Designing a minibinder against a phage tail assembly protein

A lone tyrosine is the only aromatic residue at this site on a phage tail assembly protein from Falsiroseomonas. It lies in a small group of strands, next to a helical surface rich in leucine, valine and alanine. All structures and outcomes described here are computed, and none has been tested in the laboratory.

Target sequence: MTITTLKLSAPITAHGDPMTALNLRHATGRDIRECGLPYRLDSEGGIIIDSRAAHRMIAQLAAVPPSSIDQLSGPDWNNAAQAVLTMVAGQQVAAVEAALAEALGSAAGD

Starting binder sequence: NESQNLMLRLKILLVNVAIIALEWFELKKSKGKGKEKKKRRKKLERKLKKFEKDYDELYDEFRRNRDKFDKAFQRKAQRIFDRMDRLAEALQ

Predicted starting complex, target first:
Amino acid sequence: MTITTLKLSAPITAHGDPMTALNLRHATGRDIRECGLPYRLDSEGGIIIDSRAAHRMIAQLAAVPPSSIDQLSGPDWNNAAQAVLTMVAGQQVAAVEAALAEALGSAAGD
Amino acid sequence: NESQNLMLRLKILLVNVAIIALEWFELKKSKGKGKEKKKRRKKLERKLKKFEKDYDELYDEFRRNRDKFDKAFQRKAQRIFDRMDRLAEALQ
């Protein structure tokens, strides 16, 4: 049910209508399977946007054609790519936090 | 929008420290050879130092611009900093 709304600095056209914001629904495992993971790790462990996967996911979550996403300004595209990245990675982070808390509680609880 | 950009950068940094924490735990669980383990440990220490630098920079930006953000945003941002603190403390 969670929607992320991103204001656009310049309108785009989707389905013949102008849009001034993207409304991104929550990403699911199916979205990841269909679009790909929107990020990867570099050799130093830094997070790099996977621009092709992120592009597909932005379109799918916003329910607009990929050609509409092509119209985004560079800054707007970057914000949208970061939004889908954090949606996907954020779910993973919560799982990591839970796993670490359990592992550390077991070790530290002694 | 400056609010949405800052929040996105905070969330990305949270992902970074969570990955570091996982790698640290895998390293501690590893019964592998000392030379390879020592090399991986040095790499993780460098990643943690970079995280700490990035954390300080984002916190300073948040503090300097605090009046520009509504209270709901401030609470969400502070919760992310707190989560990062807990993850980083787990590495001690």
């Amino acid at each position: 049910m969670t929607i992320t709304t991103l204001k656009l600095s310049a309108p785009i056209t989707a389905h013949g209508d102008p849009m001034t914001a993207l409304n991104l629904r929550h990403a699911t495992g199916r979205d990841i399977r269909e679009c790909g993971l929107p990020y990867r790790l570099d050799s130093e462990g830094g997070i790099i946007i996977d621009s092709r996967a992120a592009h597909r996911m932005i379109a799918q979550l916003a329910a607009v054609p990929p050609s509409s996403i092509d119209q985004l300004s560079g800054p707007d595209w970057n914000n949208a790519a970061q939004a889908v990245l954090t949606m996907v990675a954020g779910q993973q982070v919560a799982a990591v936090e839970a796993a670490l808390a359990e592992a550390l509680g077991s070790a530290a609880g002694d | 929008n400056e609010s949405q950009n800052l929040m996105l950068r905070l969330k990305i940094l949270l992902v970074n420290v969570a990955i570091i924490a996982l790698e640290w735990f895998e390293l501690k669980k590893s019964k592998g050879k000392g030379k390879e383990k020592k090399k991986r440990r040095k790499k993780l220490e460098r990643k943690l130092k970079k995280f700490e630098k990035d954390y300080d920079e984002l916190y300073d930006e948040f503090r300097r611009n605090r009046d520009k953000f509504d209270k709901a945003f401030q609470r969400k941002a502070q919760r992310i900093f707190d989560r990062m603190d807990r993850l980083a403390e787990a590495l001690q």

The 92-residue binder lays its first helix along the site, while its second and third helices reach target E44 and E97, respectively. Mutations always refer to the binder. Each design is built from, and compared with, the best so far, called the working design.

Design 1. The mutations L8F, K29N and A90V are made together. L8 lies against target N79, Q82 and A83, K29 has no steady contact, and A90 touches target L104. The combination is predicted to improve binding and becomes the working design. F8 rests on target Q82 and T86, V90 keeps L104, and N29 remains free. Binder I12 moves from target Q82 and T86 to I47, and binder N5 loses its hydrogen bond to target N79. Larger nonpolar side chains may fill the interface better, but no one mutation can take the credit.

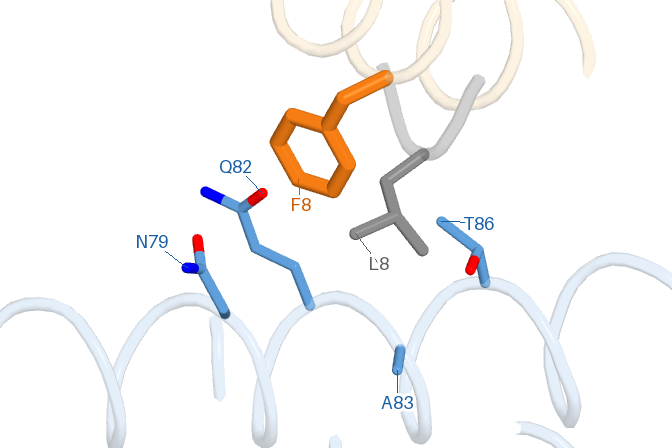
L8F near target N79, Q82, A83 and T86, with the old side chain gray, the new one orange and target residues blue. Only one of the repeated predictions is pictured each time, with dashes for its possible hydrogen bonds; the text counts only contacts that most of the models share.

Design 2. Q4I replaces a glutamine near the start of the first helix that has no steady contact in the working design. Binding is predicted to improve, and the mutation is kept. I4 packs against target L6, N79 and Q82. Binder F8 shifts from target T86 to I47 and L85, and the backbone of binder N1 gains a hydrogen bond to target N79. A compact nonpolar side chain probably anchors this end of the helix better than a flexible amide.

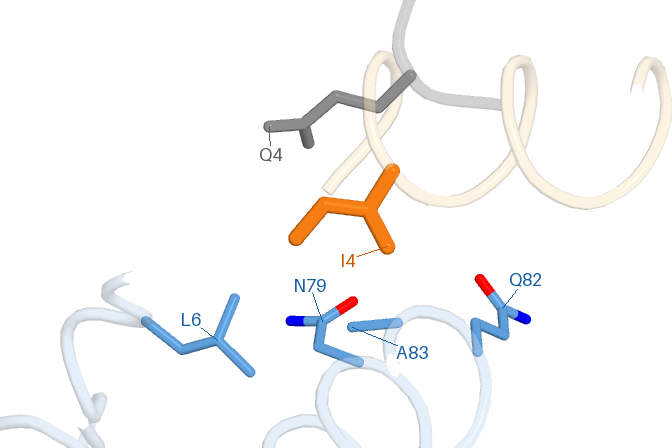
Q4I with target L6, N79, Q82 and A83.

Design 3. L14D, A18R and R46E each introduce or reverse a charge. L14 touches target V93, A18 touches target V96, and R46 has no steady partner at this stage. The set is predicted to impair binding severely and is discarded. No reliable bound arrangement emerges. Placing charges against two valines is a plausible cause, since burial strips them of water, although the three effects cannot be separated.

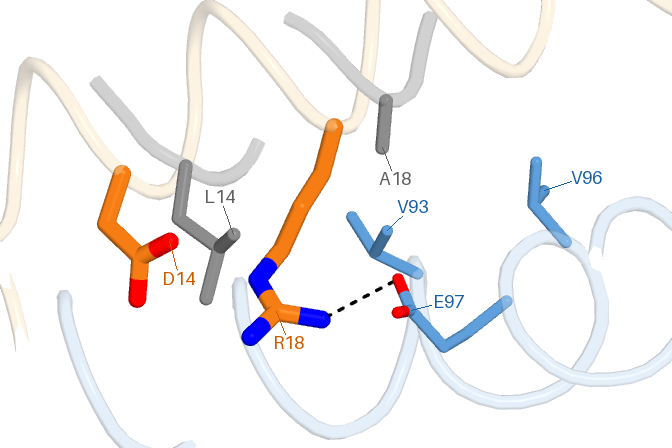
L14D and A18R with target V93, V96 and E97.

Design 4. F8W, A18V and L22I alter three nonpolar residues of the first helix. F8 contacts target I47, Q82 and L85, A18 contacts V96, and L22 contacts V96, A99 and L100. These changes are predicted to impair binding greatly and are dropped. The model cannot place the binder with confidence. Tryptophan may be too bulky, and valine and isoleucine, which branch at the β-carbon, may sit poorly in this part of the helix.

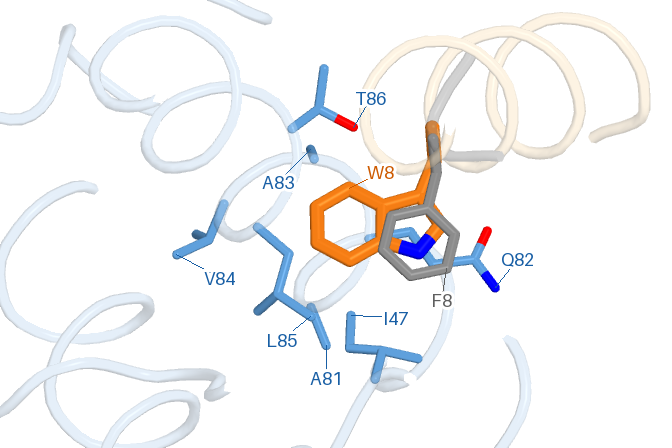
F8W, laid onto the earlier design's pose, with target I47 and A81 through T86.

Design 5. N16Q adds one methylene group to an asparagine that rests on target G45 and hydrogen-bonds to its backbone. This is predicted to impair binding sharply, so N16 stays. Q16 only grazes target G45 and G46, and binder N1, F8 and V15 each lose a contact. A backbone partner has little freedom to adjust, so the longer amide probably overshoots it.

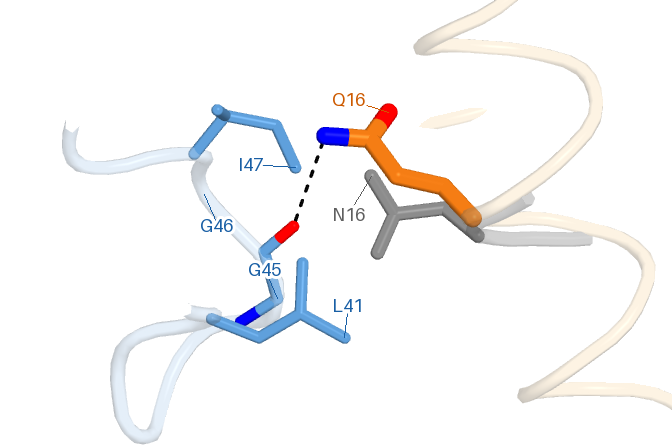
N16Q with target L41, G45, G46 and I47.

Design 6. V15I enlarges a valine that lies against target A89 and Q92. The mutation is predicted to impair binding and is not kept. I15 touches target Q92, V93 and V96. Contacts shift along the helix: binder F8 gains target Y39 but loses Q82, while binder I4 and L22 lose target N79 and V96, respectively. Extra bulk on a β-branched side chain may nudge the helix out of place.

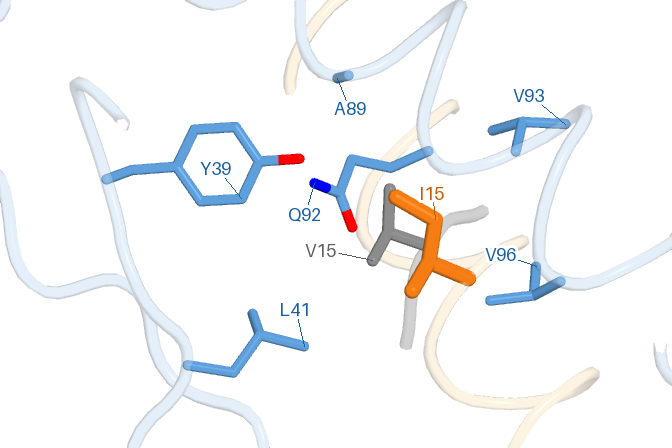
V15I with target Y39, L41, A89, Q92, V93 and V96.

Design 7. F8Y, V15A and K50R are combined. F8 sits against target I47, Q82 and L85, V15 against A89 and Q92, and K50 only brushes E44. Together they are predicted to impair binding greatly, and the working design stands. The binder shifts, with Y8 on target Q82 and T86 and A15 making little contact. R50 forms a salt bridge with target E44, but the hydrogen bonds from binder N1 and N16 disappear. One exposed ion pair apparently cannot make up for the disturbed first helix.

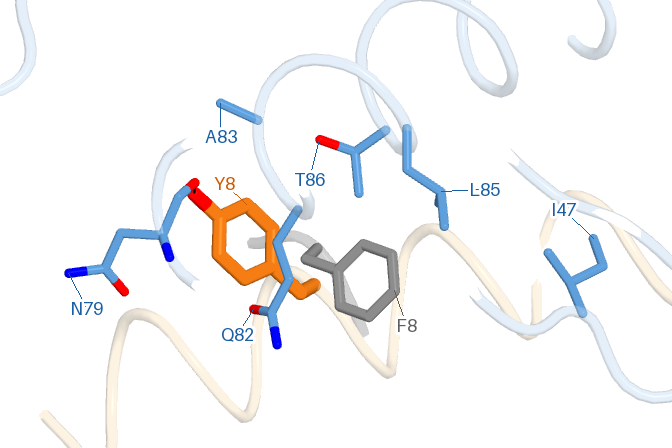
F8Y with target I47, N79, Q82, A83, L85 and T86.

Design 8. L22M substitutes an unbranched side chain for the leucine touching target V96, A99 and L100. It is predicted to impair binding severely, and leucine is retained. M22 keeps V96 and L100 but misses A99, and at the other end of the helix binder N1 and I4 both lose target N79. Leucine's particular shape may help to seat the whole helix.

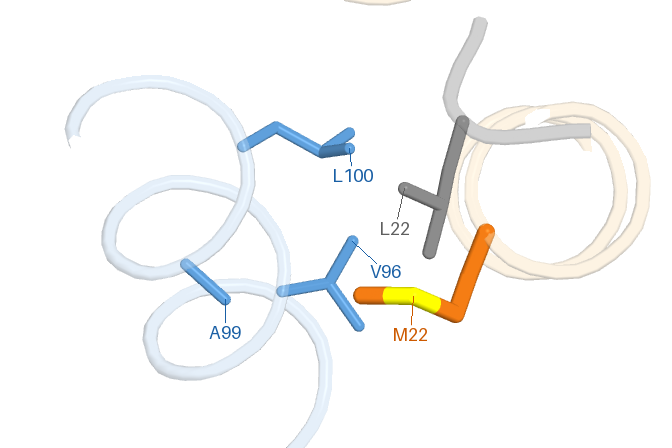
L22M with target V96, A99 and L100.

Design 9. V15L returns to the valine beside target A89 and Q92. Leucine is predicted to improve binding and enters the working design. L15 reaches target Y39 and L41 on the strands as well as Q92 and V93 on the helical surface. It has the same atoms as the isoleucine of design 6 but branches one carbon farther out, which probably lets it span the two surfaces without crowding the backbone.

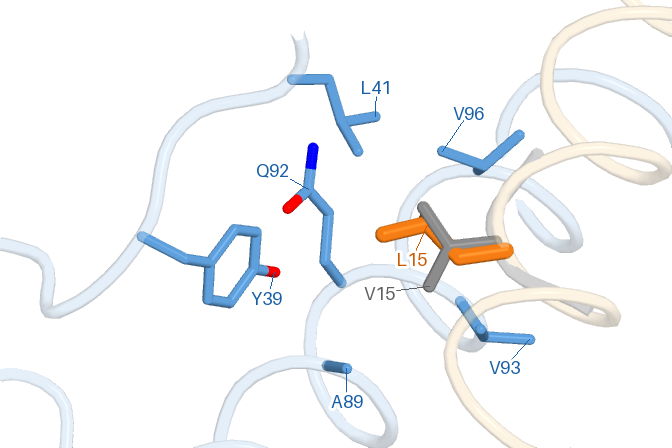
V15L with target Y39, L41, A89, Q92, V93 and V96.

Design 10. I12P replaces the first-helix residue that rests on target I47. The change is predicted to impair binding drastically and is rejected. No dependable complex is obtained. Proline lacks the backbone NH needed for helical hydrogen bonding, so it probably distorts the main binding helix as well as removing a nonpolar contact.

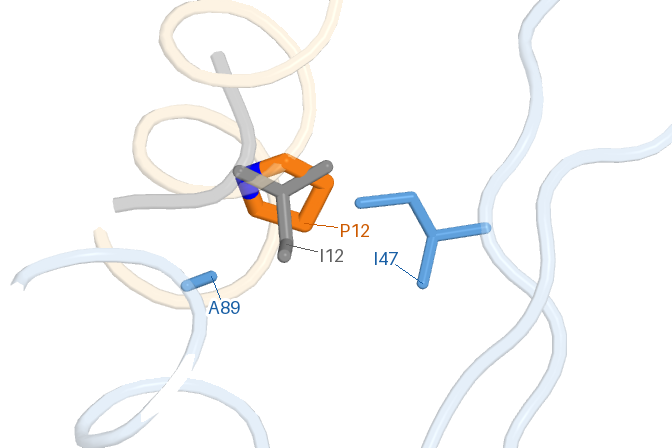
I12P with target I47 and A89.

Design 11. K11R exchanges one positive side chain for another where lysine touches target T86. Arginine is predicted to impair binding, so lysine remains. R11 contacts target T86, A89 and G90, and this wider reach does not explain the result. One possibility is that the broad charged group is poorly compensated on an uncharged patch.

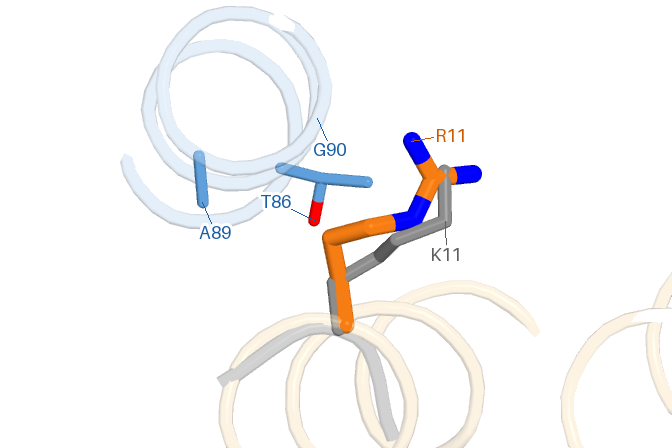
K11R with target T86, A89 and G90.

Design 12. N5Y, A18Y and L87H introduce three rings. N5 hydrogen-bonds to target Q82, A18 touches V96, and L87 lies loosely by E97 and L100. The trio is predicted to impair binding greatly and is set aside. Y18 contacts target V93, V96 and E97 and hydrogen-bonds to E97, while Y5 and H87 make only glancing contact. Binder F8, L15 and L22 lose target Q82, Y39 and V96, respectively. The ring at position 18 may wedge the helix away, though the lost N5 hydrogen bond could also matter.

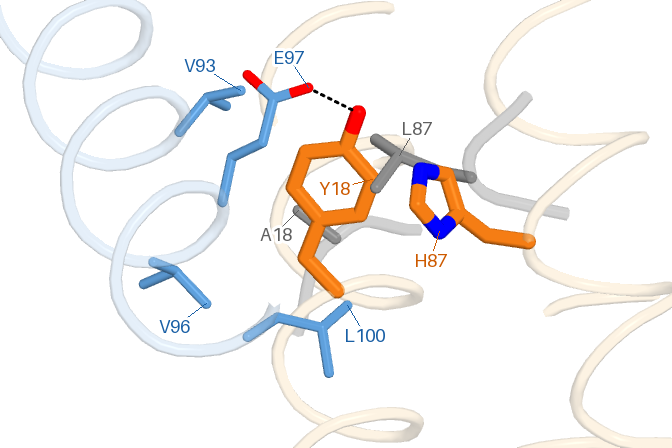
A18Y and L87H with target V93, V96, E97 and L100.

Design 13. A18V, K43M and R83Q change one residue in each helix. A18 touches target V96, K43 hydrogen-bonds to the backbone of target S43, and R83 forms a salt bridge with target E97. This design is predicted to impair binding severely and is abandoned. Its position on the target is unresolved. Losing two polar links could be responsible, as could the valine it shares with design 4.

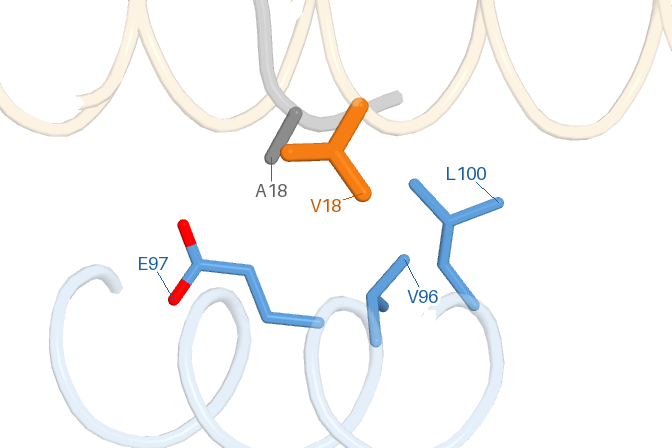
A18V with target V96, E97 and L100.

Design 14. R46K alters a second-helix arginine that now forms a salt bridge with target E44. Binding is predicted to stay about the same, and the working design keeps R46. K46 has no steady contact, which suggests that this bridge adds little, perhaps because water competes for both charges.

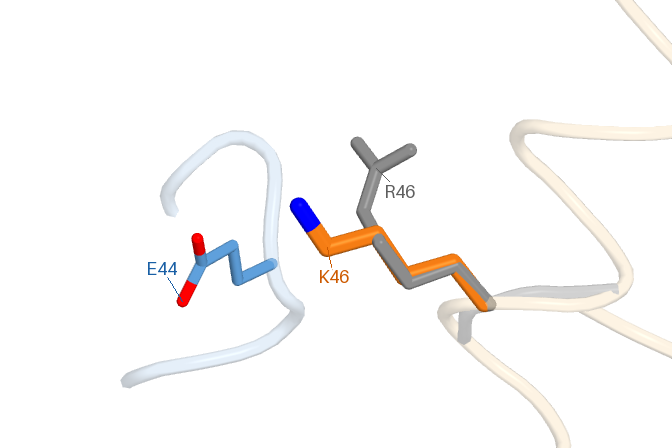
R46K with target E44.

Design 15. N1Y, N5T and I19G are made together. The N1 backbone hydrogen-bonds to target N79, N5 hydrogen-bonds to Q82, and I19 packs against V96. The mutations are predicted to impair binding sharply, and none is kept. Both hydrogen bonds vanish, G19 scarcely reaches V96, and binder L15 loses target Y39. Glycine probably leaves a gap and loosens the helix, but its share of the loss is unknown.

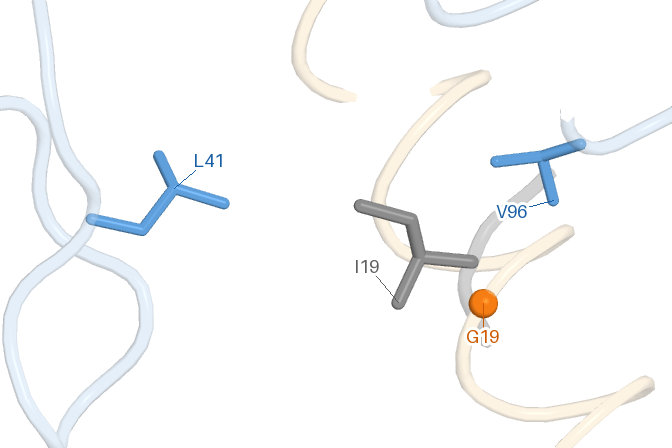
I19G with target L41 and V96.

Design 16. K11M, F69Y and L87N are combined. K11 touches target T86, F69 lies in a loop without steady target contact, and L87 brushes target E97 and L100. The combination is predicted to improve binding and is adopted. M11 covers target T86, A89 and G90, N87 hydrogen-bonds to target E97, and Y69 remains free. Methionine reaches the same patch as the arginine of design 11 without bringing a charge, which may help, but the new hydrogen bond could equally account for the gain.

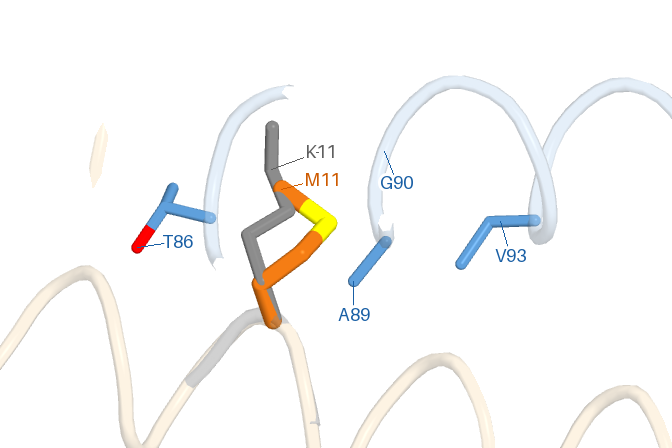
K11M with target T86, A89, G90 and V93.

Design 16 is the best overall. It carries Q4I, L8F, K11M, V15L, K29N, F69Y, L87N and A90V, has a confidently modelled interface, and is predicted to bind far better than the starting design.

Final binder sequence: NESINLMFRLMILLLNVAIIALEWFELKNSKGKGKEKKKRRKKLERKLKKFEKDYDELYDEFRRNRDKYDKAFQRKAQRIFDRMDRNAEVLQ

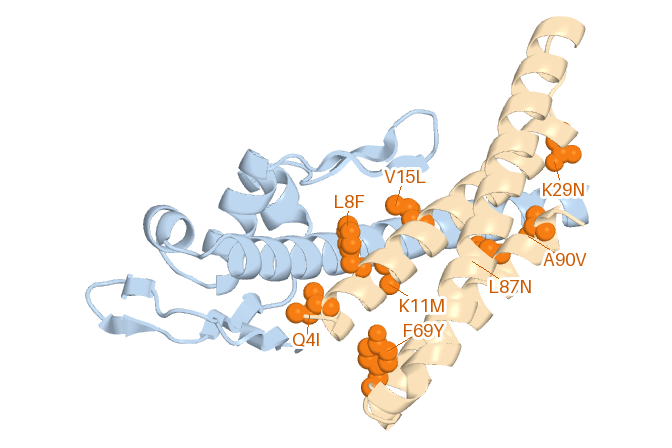
The final complex, with the target pale blue, the binder pale orange and side chains that differ from the start shown as orange spheres.

For this target, the predictions favor an unbroken helix with a closely fitted nonpolar face. On the binder, they favor isoleucine at position 4 against target L6, leucine at 15 between target Y39, L41 and V93, and leucine at 22 against target V96, A99 and L100. Binder F8 and I12 cover target I47, and F25 extends the face to target A103, L104 and A107. Among polar contacts, the short amide of binder N16 on the target G45 backbone has the clearest support, whereas the salt bridge to target E44 appears dispensable.

Evidence from combined mutations is less certain. It favors phenylalanine at binder position 8, methionine at 11, alanine at 18, and polar partners for target E97 at 83 and 87. The predictions argue against proline or glycine within the binding helix, charges facing the target's valines, and arginine at 11. They also discourage assuming that similar side chains are interchangeable, since glutamine at 16, isoleucine at 15 and methionine at 22 are each predicted to impair binding.